# A nanobody against a Prevotellaceae DUF4406 protein

The target, a DUF4406 domain-containing protein from Prevotellaceae: MSKKKIYISSPITGYNLNERHKFFARIEKELTILGYKAVNPMSKPLSDSAPYTEHMKEDLRLLLGCDGIVVPNRWRCSKGCETERRVADACGIPVVGVIGEAHDLQILNAI

The starting nanobody: QVQLVESGGGVVQPGRSLRLSCAASGFTSSIALMGWYRQAPGKQRELVAAIIVPIGTPNYADSVKGRFTISRDNSKNTMYLQMNSLKPEDTAVYYCAANAPQEGVWPKFYWGQGTQVTVSS

Predicted starting complex, target first:
């Protein structure tokens, strides 16, 4: 049986890209330690210069292939995170964790 | 057979402290997470504090930061929750939880039976 795939949802637009790559990599490592397969949207083979809507489409495609999602505490404050959360809710993809104010991964009710 | 056994709950006045303990036994694979969750009447279970073991850095729900401290005694497979400056809103059943992943299997979380903490005048 394959590991369950967990999508990492956190803001990217408006942040330092190098810091965001490091942040997503850290969350990916933590999920891997917990026995999940992390799906890191910053690892997709899409150019940084590609339009926002192309990034959003690919990110949603990745999300739809996942068994769970990790969301930031303030997901409503990011257009991309809000979209991802609402798609996850509509498609029955459970929230398994939250990224808190200290940018720490908090596991809610793990599956 | 996997068991998680909580102890240390009780009734205390606001501003006082309690220390919860969780003894883990029967695990056949490495524990990757140990943590405390709580459930108040009529509410959903929520995270209080957890440690992702190889990293060792604890994390906390925002509502308990600065008041609660999670720690672990690796030699005894025992986890503790020190709860200081208790408030009535901390009243809940507190559950110990652990995850011990196996390759190719959905991570399974194990839960204790819970210990009641009541903070009231």
């Amino acid at each position: 049986m394959s590991k369950k795939k967990i999508y990492i949802s956190s803001p990217i637009t408006g942040y330092n890209l190098n810091e965001r790559h490091k942040f997503f990599a850290r969350i990916e490592k933590e999920l891997t330690i917990l026995g999940y397969k992390a799906v890191n949207p910053m690892s997709k083979p899409l150019s940084d210069s590609a339009p926002y809507t192309e990034h959003m489409k690919e990110d949603l495609r990745l999300l739809l292939g996942c068994d769970g999602i990790v969301v930031p505490n303030r997901w409503r404050c990011s257009k991309g995170c809000e979209t991802e959360r609402r798609v996850a809710d509509a498609c029955g993809i459970p929230v398994v964790g939250v990224i808190g104010e200290a940018h720490d991964l908090q596991i809610l009710n793990a599956i | 057979q996997v068991q998680l056994v909580e102890s240390g709950g009780g009734v205390v006045q606001p501003g006082r402290s309690l220390r919860l303990s969780c003894a883990a036994s029967g695990f056949t694979s490495s524990i990757a997470l140990m943590g405390w969750y709580r459930q108040a009447p009529g509410k959903q279970r929520e995270l209080v504090a957890a440690i992702i073991v190889p990293i060792g850095t604890p994390n906390y729900a925002d509502s308990v930061k600065g008041r609660f401290t999670i720690s672990r005694d690796n030699s005894k497979n025992t986890m503790y929750l020190q709860m200081n400056s208790l408030k009535p809103e901390d009243t809940a059943v507190y559950y110990c939880a652990a995850n011990a992943p196996q390759e190719g299997v959905w991570p399974k979380f194990y839960w204790g039976q819970g210990t009641q903490v009541t903070v009231s005048s």

The site on the target included a helix carrying K29, E30, I33 and L34, the loop after it with Y36, and a stretch near the C-terminus from D104 to I111. It offered a mix of nonpolar side chains, charges and strand backbone. Residues are numbered sequentially along each chain, with no antibody numbering scheme.

All structures and binding effects here were computed, and none was measured in an experiment. Each trial was made from the best variant so far, the working design, and compared with it.

## The CDR3 and CDR2 loops

Trial 1 made two substitutions in CDR3, W106F and P107V, shrinking an aromatic ring and removing a proline. We could not say what the old residues touched, because the starting nanobody had no reliable placement on the target. The pair was computed to be unfavorable. The variant's placement was uncertain too, leaving no contacts to explain the result.

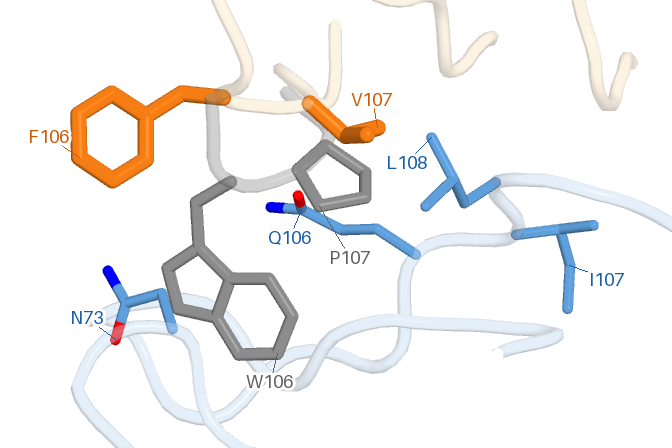
W106F and P107V near target N73, Q106, I107 and L108 (blue), with old side chains gray, new ones orange, and the old binder laid onto the new pose. Here and below, any dashes link polar atoms that lie close in one sampled model; the text follows the consensus of the predictions, so the two can differ.

Trial 2 combined I55H in CDR2 with N99Y in CDR3, putting polar aromatic rings at positions whose partners were unknown. This was predicted to impair binding. No dependable pose emerged, and either ring could have been responsible.

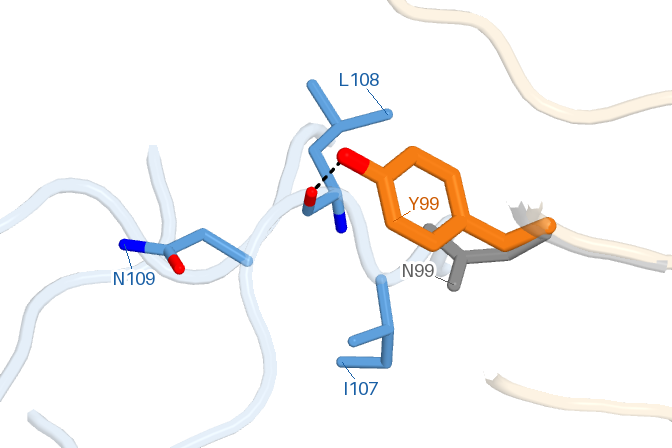
N99Y near target I107, L108 and N109, with the old binder laid onto the new pose.

In trial 3, G104F gave a large side chain to a CDR3 glycine with no established contacts. It was predicted to destabilize the complex, whose arrangement stayed unclear. Glycine allows backbone turns that other residues resist, so the loop may have needed that freedom.

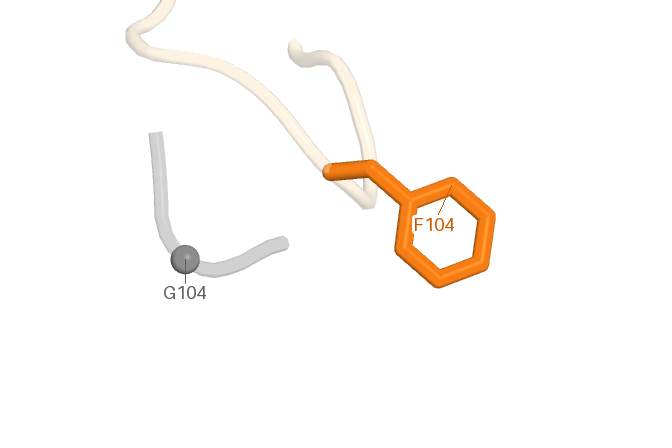
G104F, with the old binder laid onto the new pose and no target residue close enough to draw.

Trial 4, F109V, exchanged a ring late in CDR3, also without known partners, for a small branched side chain. It was computed to be unfavorable, and the start remained the working design. Lost nonpolar surface was a possible reason, though there was no trustworthy structure to check it against.

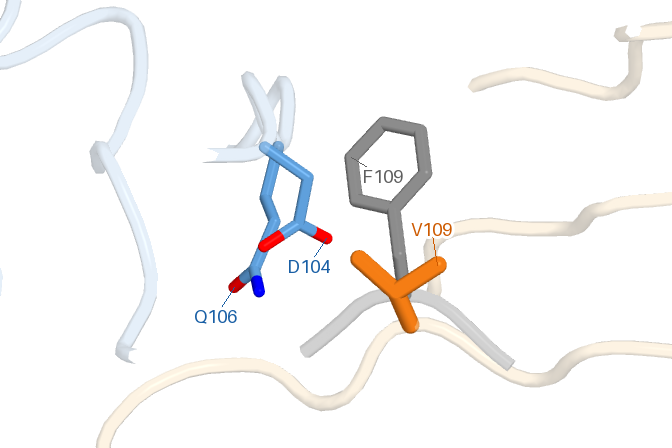
F109V near target D104 and Q106, with the old binder laid onto the new pose.

Trial 5 paired N99V with V105E, making one CDR3 position nonpolar and another acidic. Neither old residue had assignable contacts. Together they were predicted to improve binding, and both entered the working design. Now we had a pose to read: V99 made no consistent contact with the target, and E105 only grazed target K4. Valine may have helped shape the loop, or glutamate may have suited an exposed position, but the trial could not separate them.

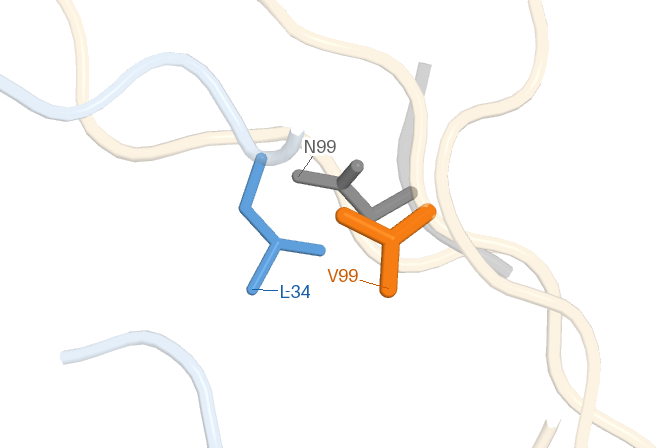
N99V beside target L34.

## Around target Y36, N109 and the helix

Trial 6 was W106E. This CDR3 tryptophan lay against target K4, I6, Y36, D67, V96 and I111, a patch drawn from distant parts of the chain. The substitution was predicted to destabilize the complex greatly, and the nanobody could no longer be placed with confidence. Glutamate probably could not cover the nonpolar surface under the broad indole ring, and it would have brought a negative charge toward target D67.

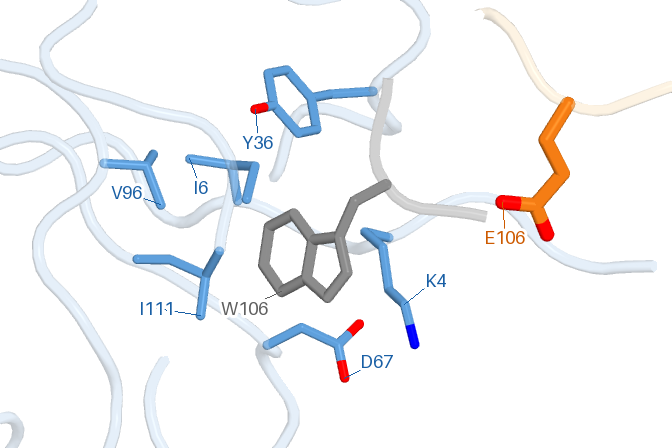
W106E laid onto the earlier pose, among target K4, I6, Y36, D67, V96 and I111.

In trial 7, F109Y added a hydroxyl to the CDR3 ring that rested on target N109. This was computed to be unfavorable, with no secure pose. A hydroxyl needs both room and a hydrogen-bond partner when buried, and perhaps it lacked one of those here.

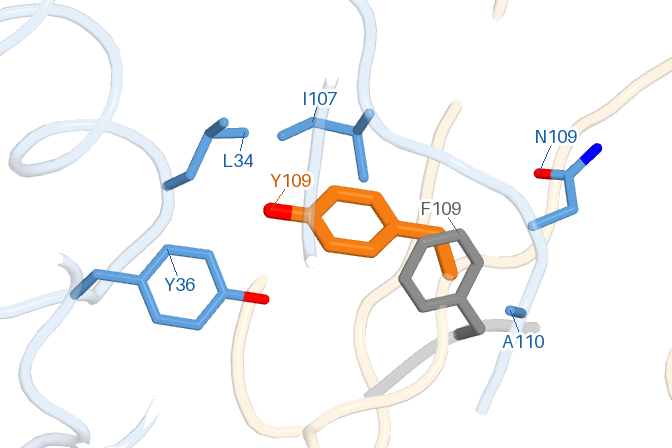
F109Y with target L34, Y36, I107, N109 and A110.

Trial 8, E105Y, replaced the CDR3 glutamate that brushed target K4. It was predicted to impair binding, and the binding geometry became uncertain. So light a contact explained little, although a bulky ring may have been a poor fit at this edge of the interface.

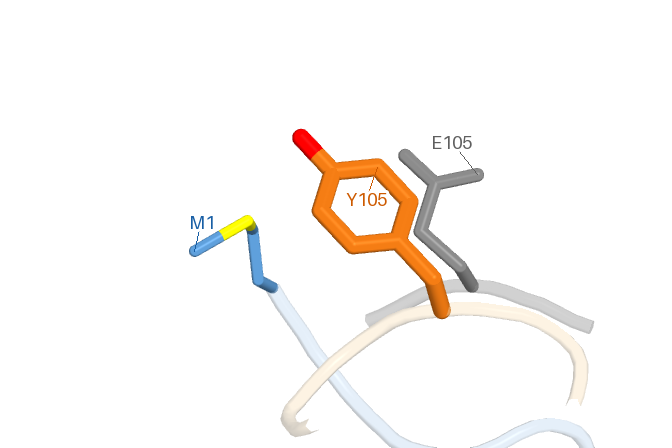
E105Y near target M1.

Trial 9 took us to CDR2, where I52V shortened a side chain that sat against E30 and I33 of the target helix. The substitution was predicted to destabilize the complex and left no clear placement. Valine is only one carbon smaller than isoleucine, which suggested that reaching the helix took the full length.

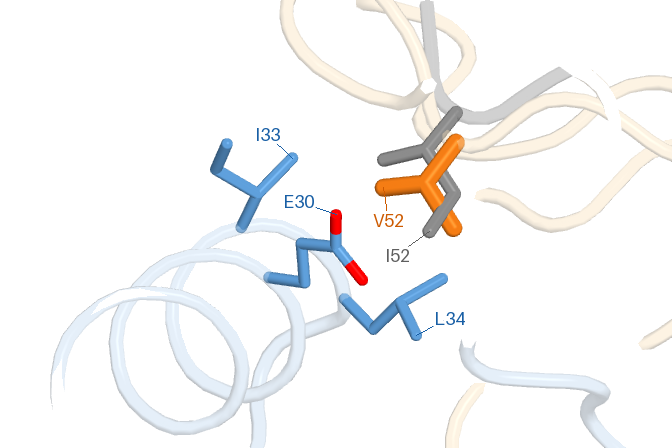
I52V facing target E30, I33 and L34.

In trial 10, W106M put a flexible, nonpolar chain in place of the tryptophan covering the patch around target Y36 and V96. It was computed to be unfavorable, and its contacts could not be resolved. The penalty was milder than with glutamate, so hydrophobic character probably counted for something, while the size and flatness of the ring counted as well.

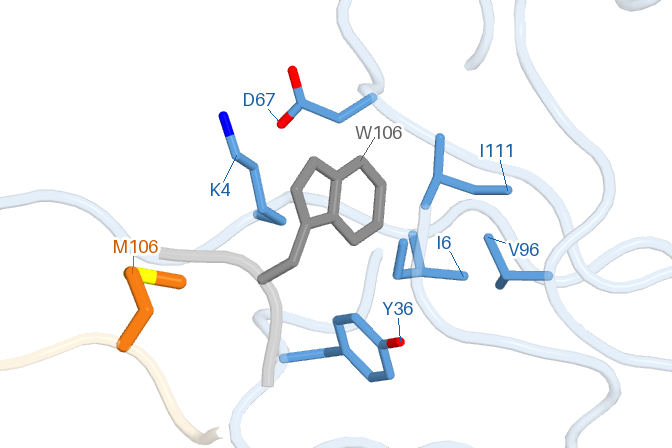
W106M laid onto the earlier pose, among target K4, I6, Y36, D67, V96 and I111.

## CDR2, the helix and the C-terminal strand

Trial 11, P58I, replaced a CDR2 proline that had no persistent contact with the target. It was predicted to stabilize the complex and was carried forward with N99V and V105E. I58 made no lasting contact either, but other residues shifted. Binder N59 gained a hydrogen bond to the backbone of target L105, while binder L33 lost its packing against target I107, and binder I55 drew away from target E30. Proline restricts the backbone, so removing it may have let the neighboring N59 settle against the target strand.

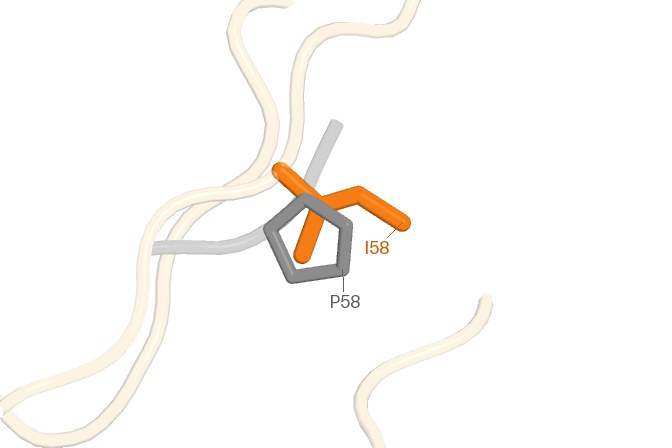
P58I, with no target residue close enough to draw.

Trial 12 combined I52V with F109G. In the new working design, I52 met target E30 and I33, and F109 lay against target I107 and N109. The pair was predicted to impair binding severely, and no reliable pose remained. I52V alone had been unfavorable in the previous background, and removing the entire ring at 109 probably added to that cost by taking away packing and loosening CDR3.

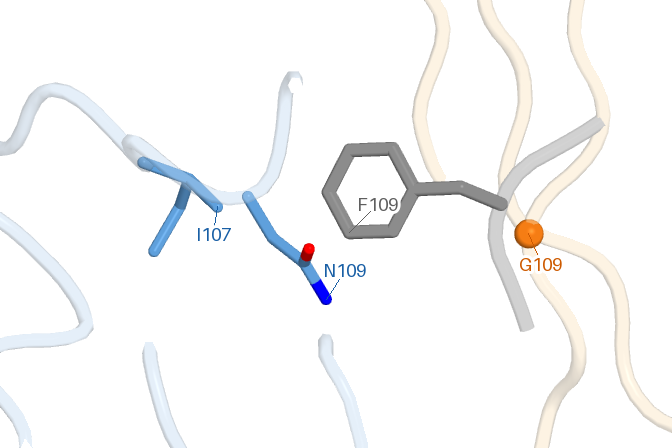
F109G laid onto the earlier pose, beside target I107 and N109.

Trial 13, I52L, kept the size of the side chain facing target E30 and I33 but moved its branch point. It was computed to be roughly neutral, and the working design kept isoleucine. Leucine held on to those partners and also reached target L34. Set beside valine, this suggested that length mattered more than branching, and that an added contact need not bring a predicted gain.

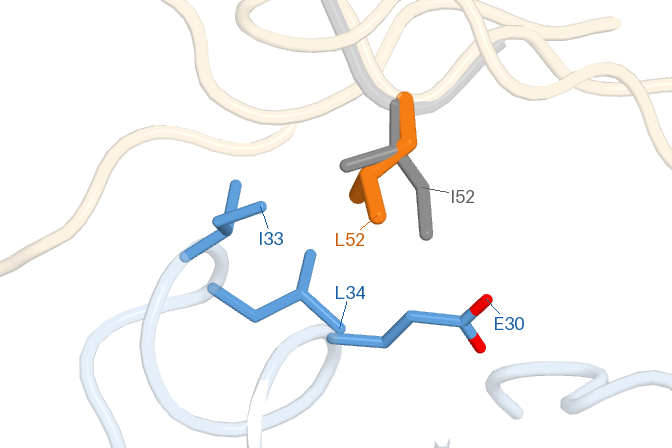
I52L facing target E30, I33 and L34.

## The CDR loops across the site

In trial 14, P107V replaced the CDR3 proline that leaned on target Y36. This was computed to be strongly unfavorable, and the nanobody lost its defined position. Proline stacks well against aromatic rings, and its rigid backbone may also have held binder W106 over its patch. Valine, though similar in size, would have done neither job as well.

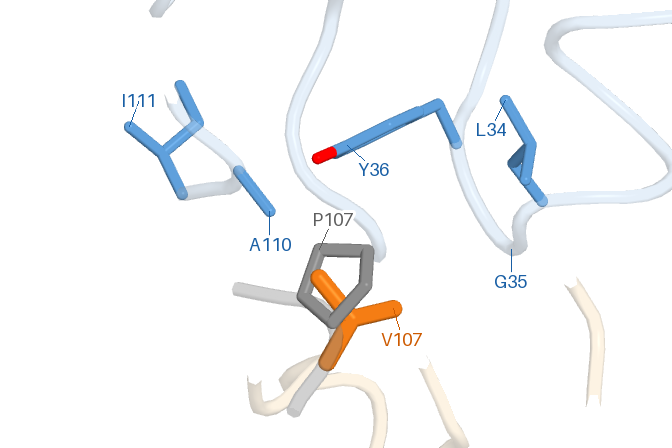
P107V with target L34, G35, Y36, A110 and I111.

Trial 15 introduced L33W in CDR1 and I52Y in CDR2. Binder L33 had touched target L34, and binder I52 had touched target E30 and I33. The substitutions were predicted to destabilize the complex greatly, with no convincing arrangement of the two proteins. Large rings probably crowded a helix face that aliphatic side chains already reached, though we could not tell how much each contributed.

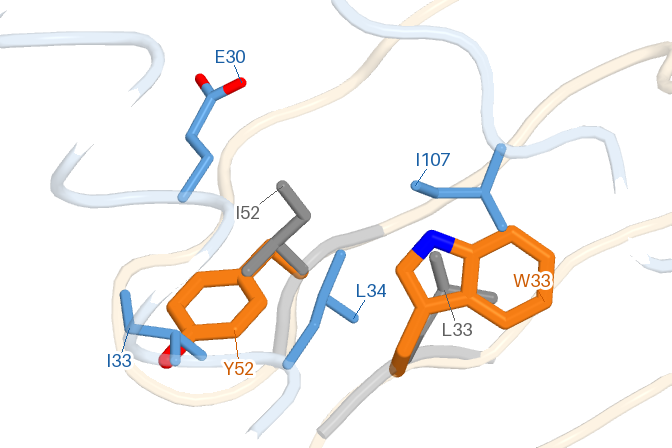
I52Y and L33W laid onto the earlier pose, with target E30, I33, L34 and I107.

Trial 16 made A32L in CDR1 and N59Y in CDR2. A32 sat against target I33 and L34, while N59 contacted target D104 and hydrogen-bonded to the backbone of target L105. The pair was predicted to impair binding sharply, and the new contacts could not be assigned. Leucine may have overfilled a space suited to a methyl group, and tyrosine was unlikely to reproduce the short amide's hydrogen bond. Either could have been enough.

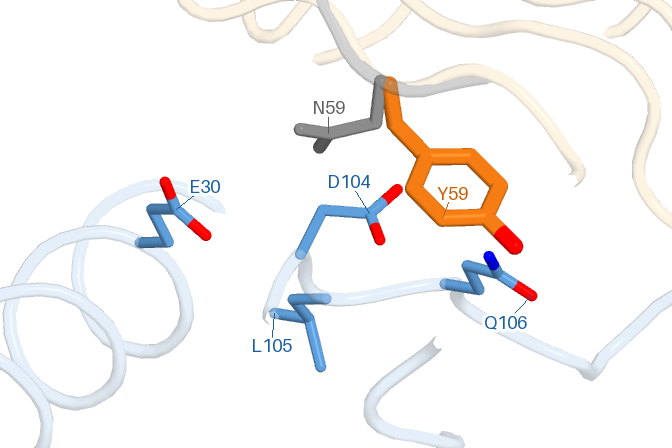
N59Y laid onto the earlier pose, with target E30, D104, L105 and Q106.

Trial 17 joined T57F in CDR2 with F109T in CDR3. T57 only skimmed target E30, whereas F109 rested on target I107 and N109. The combination was computed to be highly unfavorable and gave no dependable pose. A cost from losing the phenyl ring would fit every other substitution at 109, but the added bulk at 57 was never tested alone.

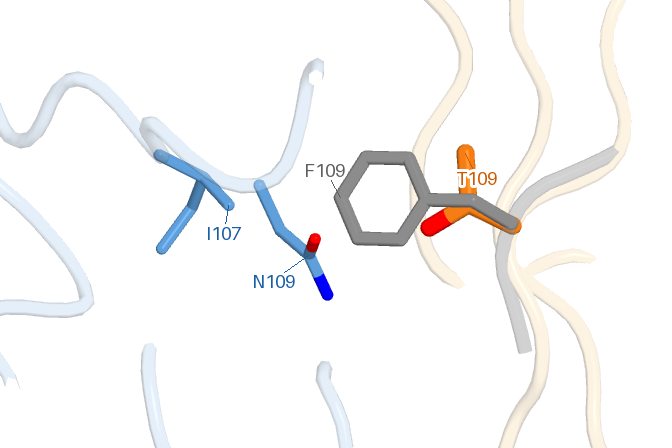
F109T laid onto the earlier pose, beside target I107 and N109.

In trial 18, E105S put a small, neutral, polar residue in place of the CDR3 glutamate that grazed target K4. It was predicted to improve binding greatly and became part of the working design. Serine touched K4 just as lightly, and the differences appeared elsewhere. Binder L33 regained target I107, binder I55 packed against target K29, and binder N59 gained a hydrogen bond to target E30. A backbone hydrogen bond from binder Y60 to target Q106 was lost, as was a close approach between the negative charges of binder D62 and target D104.

Why would serine outdo both glutamate and tyrosine? The local contact did not say. Attraction to target K4 was apparently dispensable, and a small side chain beside binder W106 may have let the whole nanobody seat itself a little differently.

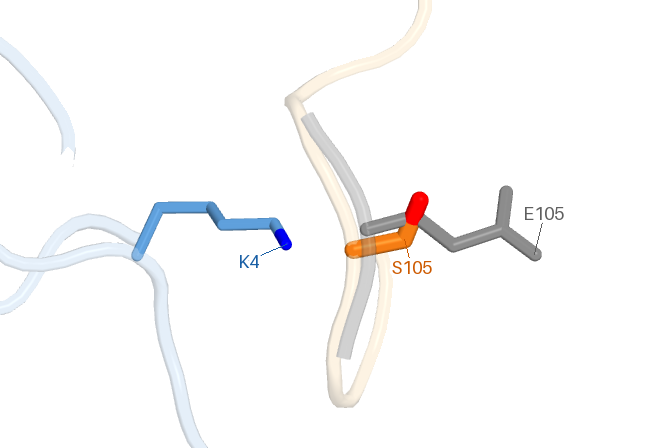
E105S beside target K4.

## The interface as a whole

The best design overall carried P58I, N99V and, by way of glutamate, V105S. It was predicted to bind far better than the start, and its interface was modelled with confidence.

Its sequence: QVQLVESGGGVVQPGRSLRLSCAASGFTSSIALMGWYRQAPGKQRELVAAIIVPIGTINYADSVKGRFTISRDNSKNTMYLQMNSLKPEDTAVYYCAAVAPQEGSWPKFYWGQGTQVTVSS

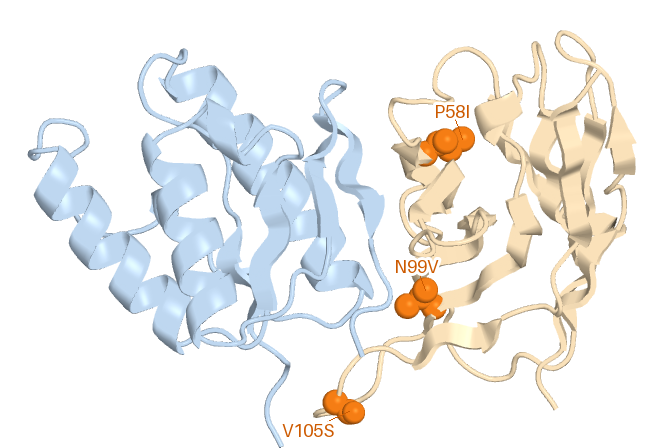
The whole final complex, with the target pale blue, the binder pale orange and the side chains that differ from the start as orange spheres.

So what did this target want from a binder? In CDR3, the predictions favored tryptophan at 106, spread over target K4, Y36, D67, V96 and I111, followed by proline at 107 against target Y36. They also favored phenylalanine at 109, which ended up on target L108 and N109.

Along the target helix, they favored small and medium nonpolar side chains: alanine at binder position 32, leucine at 33, and isoleucine or leucine at 52. Binder P54, I55, V99 and P101 completed the packing around target I33 and L34, although their individual contributions were not isolated.

Along the target's C-terminal stretch, the modelled interface was more polar. Binder N59 and framework Y37 hydrogen-bonded to the backbone of target L105 and I107, respectively. Framework K65 formed a salt bridge with target D104, and framework D62 hydrogen-bonded to target N73 and the backbone of target E101 and A102. Those framework residues were never varied, so their value rested on the structure alone.

Positions that hardly met the target mattered too, with isoleucine preferred over proline at 58 and serine preferred at 105. The predictions argued against shrinking or charging W106, replacing P107 or F109, shortening I52, placing aromatic rings at binder positions 104 or 105, and adding bulky pairs to CDR1 and CDR2. They favored keeping the closely packed side chains intact and adjusting the loop positions next to them.